# Designing a minibinder against an Hpt domain

A tryptophan is the only aromatic residue in the helical site studied here, on an Hpt domain-containing protein from Gammaproteobacteria. Around it lie leucines, alanines and several acidic side chains. The binder is a 63-residue minibinder with two helices.

Target sequence: MTELSPRAQVLQAQLLRRYLDSIPEKLTQLADAWAVVQASAWSADSLARLKTPVHRLAGSAGSYGLEEVGLAARTLDASLKVSGPTPEQQDEIEQQLETLLCALAVAQKKT

Starting binder: MSEEERRRRRRRLRERAAERAFKLVGRILRRLEKEGDGDIDEEVIELLMSFANRVAEYARDSA

Modelled complex:
Amino acid sequence: MTELSPRAQVLQAQLLRRYLDSIPEKLTQLADAWAVVQASAWSADSLARLKTPVHRLAGSAGSYGLEEVGLAARTLDASLKVSGPTPEQQDEIEQQLETLLCALAVAQKKT
Amino acid sequence: MSEEERRRRRRRLRERAAERAFKLVGRILRRLEKEGDGDIDEEVIELLMSFANRVAEYARDSA
């Protein structure tokens, strides 16, 4: 699929734009979940709540060509399988969240 | 642990969470500054600051 009709190109751009326009809402979901993770001292319930929006990003971003978002989300999603993370694992999860937030910001900038 | 002690501990954790969120966003902004020749779109800054401000609102609203 290397060439699309002009109408199809417009529709594809509109779908991508709609996805990108949802990025502020996705960041709000991540912020809310992250606040609870830290306030609950990394409780299992709070990690499960964070995993939900991360997992959705991991599954959807590639369909919109957002490879950096997809990679960062999959990496963090895998790390959120742990229960009772050690301080080192907590630092890794925070760094992975940092990478995901950076990728989301860059994705919004590209358009 | 008494209920009052749990409330004070939760408050301290929330305050630290807000501080960490601003530090995290600061690291992202510094990384983007290097990649973008020192110029970052105002909308990107607002987006990332909204993340940290949202975490901080959680801490304030629960105190």

All structures and binding outcomes here are computer predictions, not measurements. Each trial changes the reference, meaning the best design so far, which at first is the starting binder. Changed residues always belong to the binder.

## Trial 1: V44D, F51L, Y58I

Problem: On helix 2, Val44 touches target Lys109, Phe51 nestles among target Leu30, Ala31, Trp34 and Leu101, and Tyr58 covers target Ala35, Val36 and Ala39. What follows from changing all three?

Solution: Predicted binding is greatly reduced, and no reliable complex emerges. Leucine may underfill the hydrophobic patch around Phe51, but the changes cannot be judged separately.

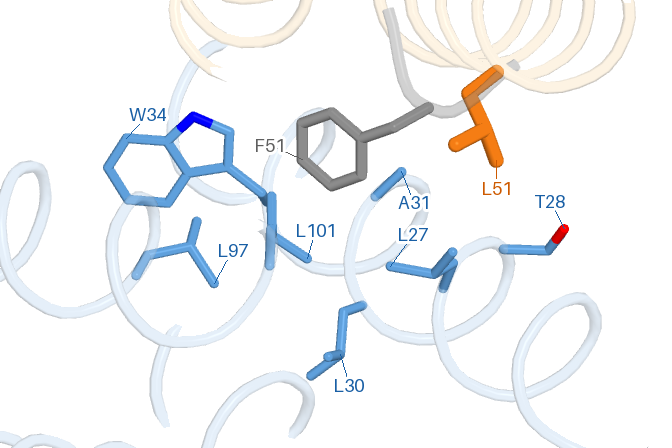
F51L near target Leu30, Ala31, Trp34 and Leu101, with the old side chain gray, the new one orange and target residues blue. Here and below, any dashes link polar atoms that lie close in one sampled model; the description keeps to bonds found in a majority of the models.

## Trial 2: L48A

Problem: Leu48, on helix 2, rests against target Leu101 and Ala105. How does alanine compare?

Solution: It underperforms badly in silico, leaving the binder's placement uncertain. A methyl group probably fills too little of this nonpolar space.

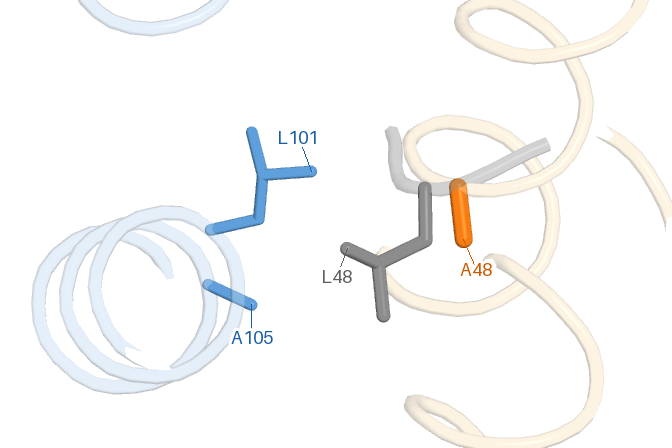
L48A beside target Leu101 and Ala105.

## Trial 3: I28R

Problem: Ile28, on helix 1, meets target Glu98, Leu101 and Cys102. What does arginine do here?

Solution: Predicted binding falls sharply, with no dependable pose. Although Glu98 offers an opposite charge, arginine is probably too long and polar for the space beside Leu101 and Cys102.

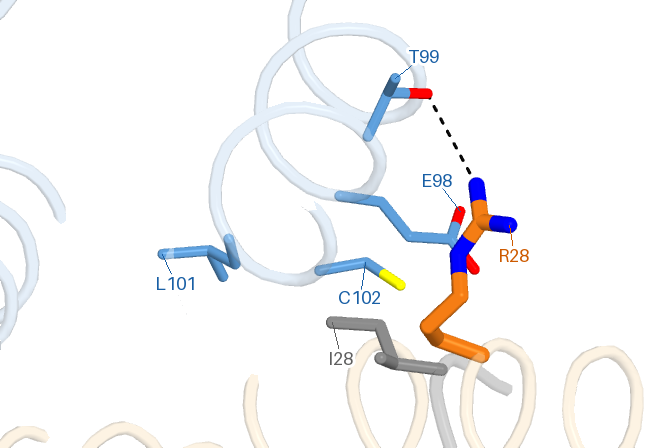
I28R with target Glu98, Thr99, Leu101 and Cys102.

## Trial 4: R31Q

Problem: Arg31, on helix 1, grazes target Thr99 and Cys102. Does its charge matter?

Solution: Predicted binding is essentially unchanged, and the reference stays. Gln31 makes no lasting target contact, suggesting that this position contributes little in the starting design.

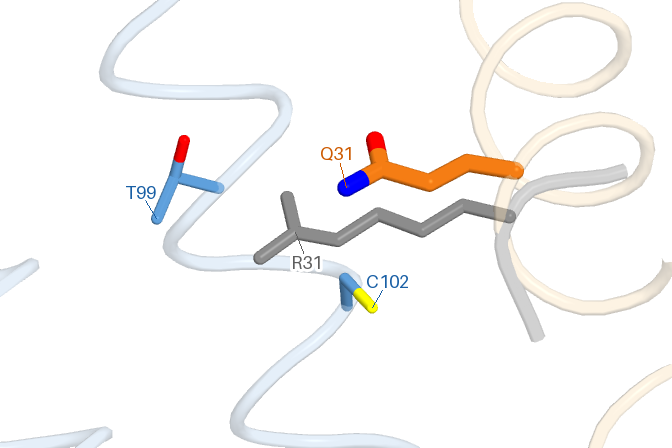
R31Q near target Thr99 and Cys102.

## Trial 5: R14W, L47F, F51Q

Problem: Arg14, on helix 1, touches target Ala39. On helix 2, Leu47 lies against target Pro24, Leu27, Ala105 and Gln108, and Phe51 fills the patch by target Trp34. What happens when the aromatic groups are redistributed?

Solution: The variant falls far below the reference in silico and finds no convincing pose. A polar glutamine among target leucines is a plausible cause, though either new ring could also interfere.

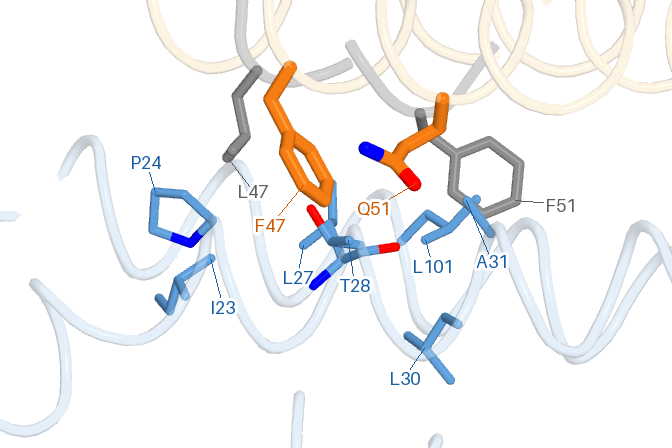
F51Q and L47F overlaid on the reference pose, near target Pro24, Leu27, Leu30 and Leu101.

## Trial 6: L13G, R31K, L48N

Problem: Leu13, on helix 1, contacts target Ala39, Arg31 brushes target Thr99 and Cys102, and Leu48 meets target Leu101 and Ala105. How do shorter side chains fare?

Solution: Predicted binding is reduced. Gly13 only skims target Gln38 and Ala39, Lys31 Cys102, and Asn48 Ala105. Binder Leu24 also shifts from target Glu94 to Leu101. Lost nonpolar packing at 48 would agree with trial 2, but the contacts do not explain why this drop is milder.

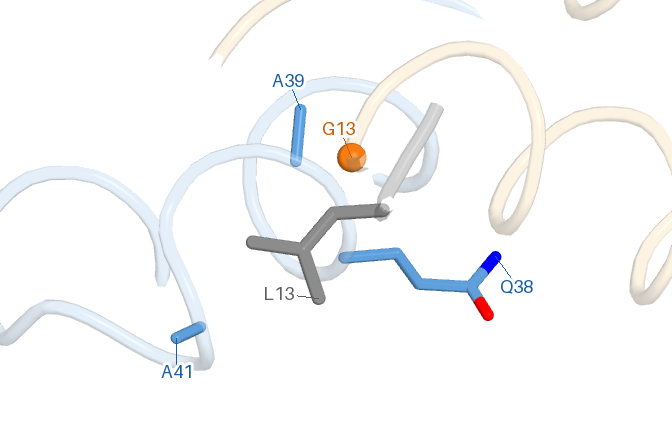
L13G near target Gln38, Ala39 and Ala41.

## Trial 7: L24R

Problem: Leu24, on helix 1, leans on target Glu94 and Glu98. How does a positive charge suit this spot?

Solution: It underperforms by a wide margin in silico, with no trustworthy complex. Target Leu97 and Leu101 are also close, so the spot may need hydrophobic packing more than another charge.

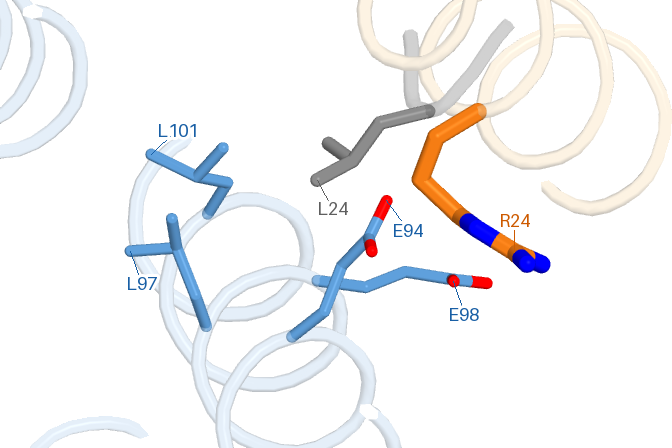
L24R overlaid on the reference pose, with target Glu94, Leu97, Glu98 and Leu101.

## Trial 8: F51M

Problem: Phe51 contacts target Leu30, Ala31, Trp34 and Leu101. Can flexible, nonpolar methionine stand in?

Solution: Predicted binding is severely reduced, and the pose becomes uncertain. With this change isolated, hydrophobicity alone looks insufficient: the patch probably favors a broad, rigid ring.

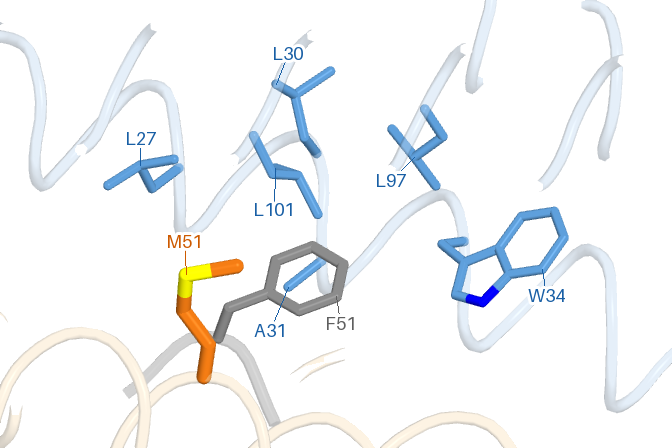
F51M among target Leu27, Leu30, Ala31, Trp34 and Leu101.

## Trial 9: I28V

Problem: Ile28 sits against target Glu98, Leu101 and Cys102. What does removing one carbon do?

Solution: The variant outperforms the reference in silico and takes its place. Val28 keeps the same partners. Binder Leu24 trades target Glu94 for Leu97 and Leu101, and binder Arg31 now lies against target Glu98, while binder Leu32 and Leu48 lose Cys102 and Leu101, respectively. The smaller side chain may let helix 1 settle more snugly.

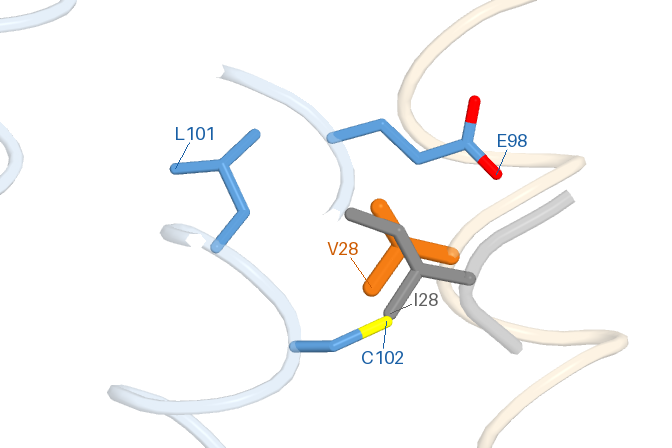
I28V against target Glu98, Leu101 and Cys102.

## Trial 10: R31M, L32W, F51L

Problem: Arg31 now forms a salt bridge with target Glu98, hydrogen-bonds to Thr99 and touches Cys102. Its neighbor Leu32 meets target Ala105, and Phe51 occupies the hydrophobic patch. What comes of these nonpolar replacements?

Solution: Predicted binding drops steeply, without a credible pose. Losing the Phe51 ring fits earlier results, but removing the salt bridge or adding bulk at 32 could contribute too.

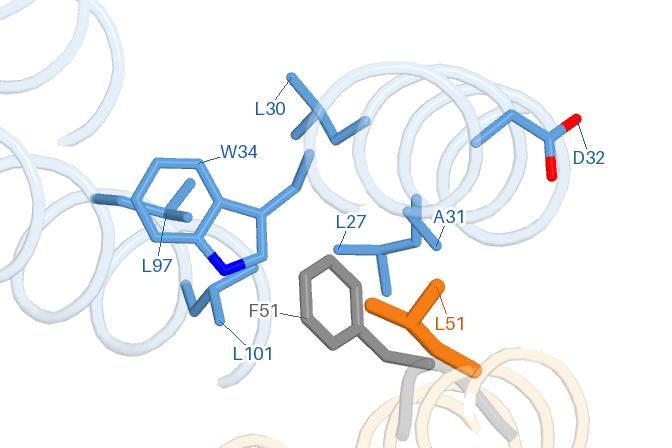
F51L overlaid on the reference pose, near target Leu27, Leu30, Trp34 and Leu101.

## Trial 11: L47K

Problem: Leu47 touches target Pro24, Leu27 and Gln108. How does lysine compare?

Solution: It underperforms in silico. Lys47 retains only Pro24, so the likely cost is lost packing against Leu27 and Gln108. A new backbone hydrogen bond between binder Asp39 and target Lys109, and contact between binder Val44 and target Ala105, do not compensate.

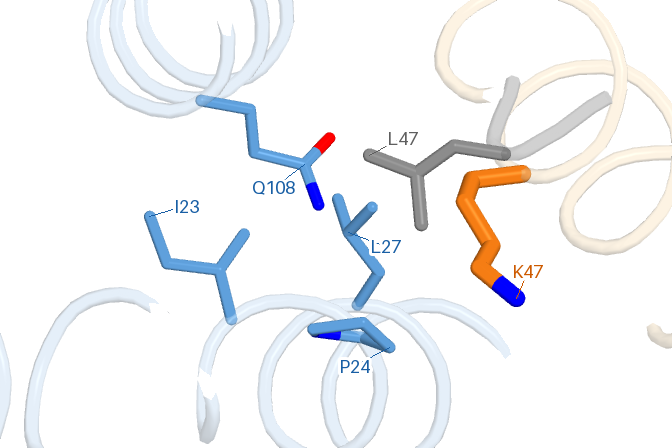
L47K near target Ile23, Pro24, Leu27 and Gln108.

## Trial 12: Y58S

Problem: Tyr58 lies over target Ala35 and Val36. What happens when serine replaces it?

Solution: Predicted binding is greatly improved, making this the new reference. Ser58 touches target Asp32 and hydrogen-bonds to it. Binder Phe51 shifts from target Trp34 to Leu27, while binder Val55 picks up Trp34. Removing the bulky ring may let helix 2 seat better, with the hydrogen bond a possible extra.

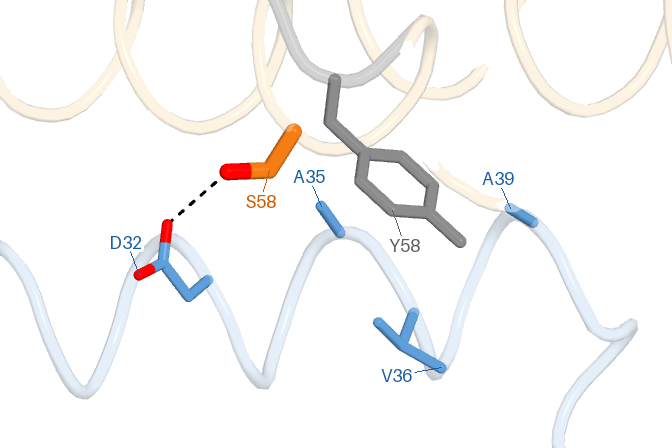
Y58S with target Asp32, Ala35, Val36 and Ala39.

## Trial 13: R7E, V44T, S62A

Problem: Arg7, on helix 1, has no regular target partner. On helix 2, Val44 contacts target Lys109 and Ser62 grazes target Ala39. What effect do these changes have?

Solution: The variant matches the reference in silico and is not kept. Glu7 stays clear of the target, Thr44 brushes Ala105 and Lys109, and Ala62 brushes Val36 and Ala39. These positions appear peripheral.

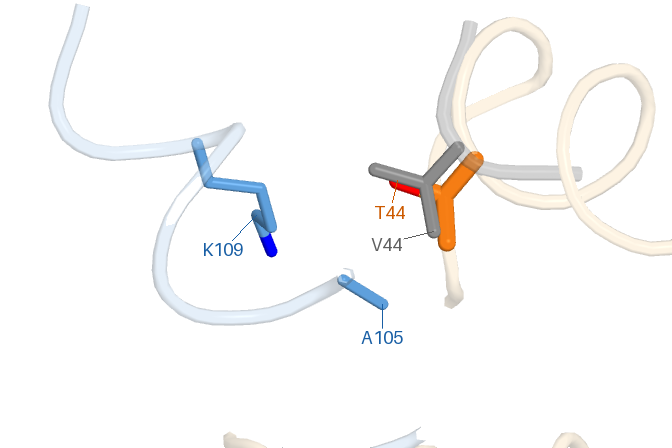
V44T near target Ala105 and Lys109.

## Trial 14: L24F, R27M, R31Y

Problem: Along helix 1, Leu24 contacts target Leu97, Glu98 and Leu101. Arg27 forms salt bridges with target Glu94 and Glu98, and Arg31 with Glu98. How does a more hydrophobic face perform?

Solution: Far worse in silico, with no reliable placement. The acidic patch loses these charged partners, and phenylalanine may crowd position 24. Either could explain the result.

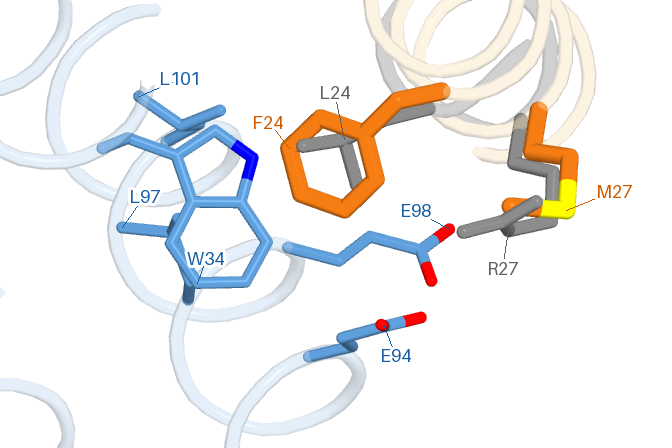
L24F and R27M near target Glu94, Leu97, Glu98 and Leu101.

## Trial 15: R8E

Problem: Arg8, early in helix 1, makes no persistent target contact. Does reversing its charge matter?

Solution: Predicted binding holds level, so the reference stays. Glu8 also lacks a partner and is probably too distant to matter.

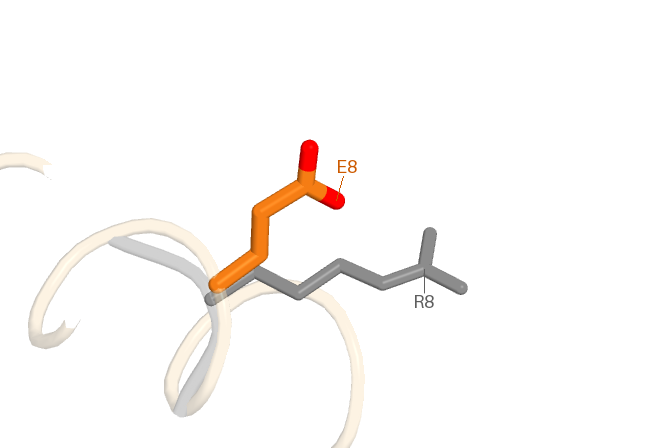
R8E, with no target residue close enough to be drawn.

## Trial 16: A17I, V44T, A63L

Problem: Ala17, on helix 1, touches target Gln38, Val44 touches target Lys109, and the terminal Ala63 has no steady partner. What do these replacements bring?

Solution: Predicted binding is improved, and all three changes enter the reference. Ile17 contacts target Gln38 and Ala39, Leu63 also reaches Ala39, and Thr44 only skims Ala105 and Lys109. Binder Leu32 loses target Ala105, and binder Ser58 loses its hydrogen bond. Added nonpolar cover around Ala39 is the likeliest benefit, though no change is isolated.

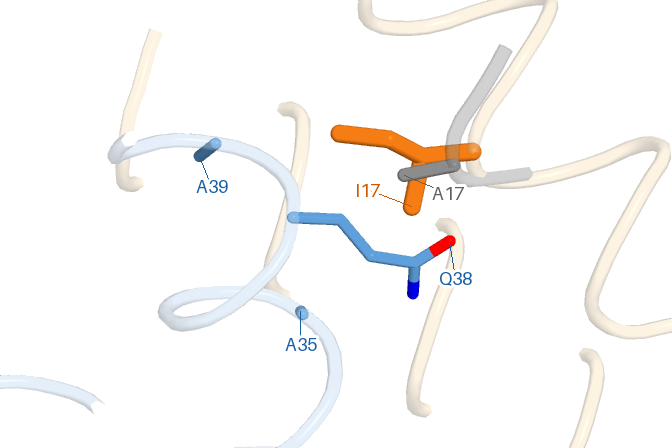
A17I beside target Ala35, Gln38 and Ala39.

## Trial 17: E33R, I45V, S58V

Problem: Glu33 on helix 1 and Ile45 on helix 2 lack steady target contacts, while Ser58 rests on target Asp32. What happens when they change together?

Solution: Predicted binding is about the same, and nothing is carried forward. Arg33 and Val45 remain unengaged, while Val58 touches target Asp32 and Ala35. This suggests that small size matters more at 58 than a hydroxyl does.

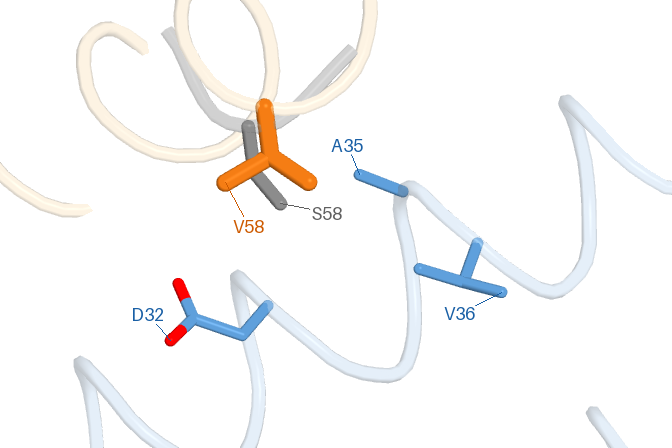
S58V near target Asp32, Ala35 and Val36.

## Trial 18: A59S

Problem: Ala59, on helix 2, lightly touches target Ala35. What does a hydroxyl do here?

Solution: The variant ties with the reference in silico and is set aside. Ser59 makes the same glancing contact. Binder Ser58 regains its hydrogen bond to target Asp32, apparently to little effect.

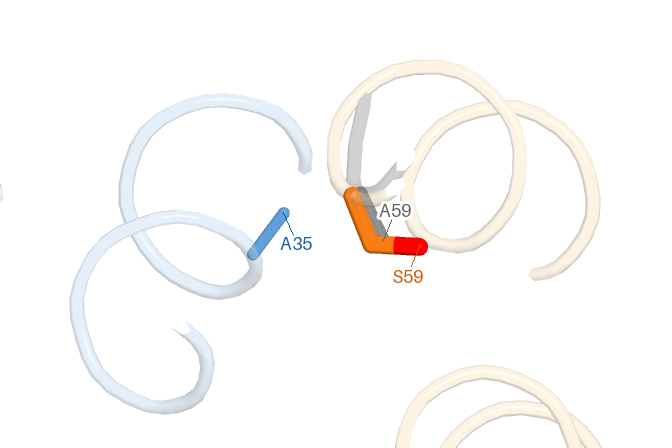
A59S beside target Ala35.

## Trial 19: F22Y

Problem: Phe22, on helix 1, has no consistent target contact. How does tyrosine compare?

Solution: Predicted binding is effectively unchanged, so the reference stands. Tyr22 also stays out of the interface. The hydrogen bond from binder Ser58 to target Asp32 again returns without a clear gain.

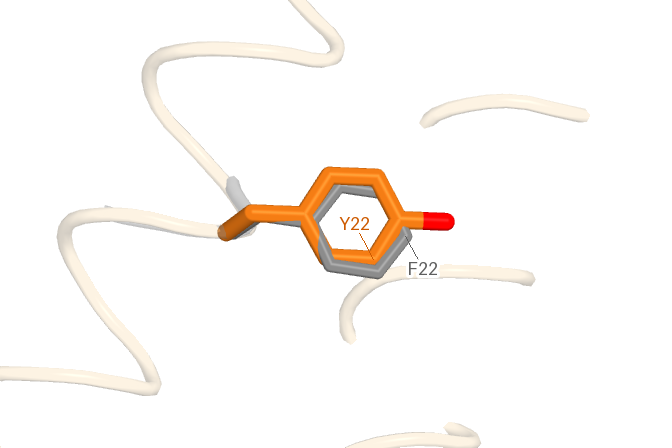
F22Y, with no target residue near enough to be shown.

## What this target wants

The best design comes from trial 16 and carries A17I, I28V, V44T, Y58S and A63L. It far outperforms the starting binder in silico, and its interface is predicted with confidence.

Final binder: MSEEERRRRRRRLRERIAERAFKLVGRVLRRLEKEGDGDIDEETIELLMSFANRVAESARDSL

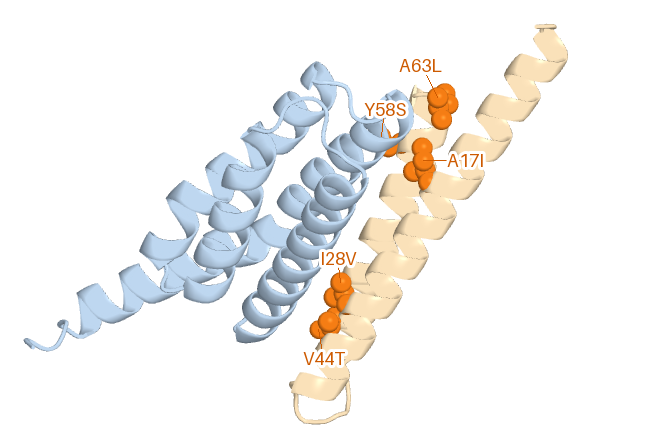
The final complex, with the target pale blue, the binder pale orange and side chains that differ from the start as orange spheres.

The predictions favor a hydrophobic center with closely matched side chains. Binder Phe51 supplies a ring against target Leu27, Leu30, Ala31 and Leu101, with binder Val55 beside target Trp34. Leucines suit binder positions 24, 47 and 48, although Leu48 is not a firm target contact in the final model. Valine is preferred at 28, against target Leu101 and Cys102.

Around that center, the favored design pairs arginines with target acids: Arg20 with Glu94, Arg27 with Glu94 and Glu98, Arg31 with Glu98, and Arg54 with Asp32. Their individual worth in this design is untested. The predictions also favor a small residue at 58 and, more tentatively, larger nonpolar residues at 17 and 63 near target Ala39.

They argue against positive charges at binder positions 24, 28 and 47, even where target glutamates are close, and against shrinking Leu48, giving up the Phe51 ring or keeping a bulky tyrosine at 58.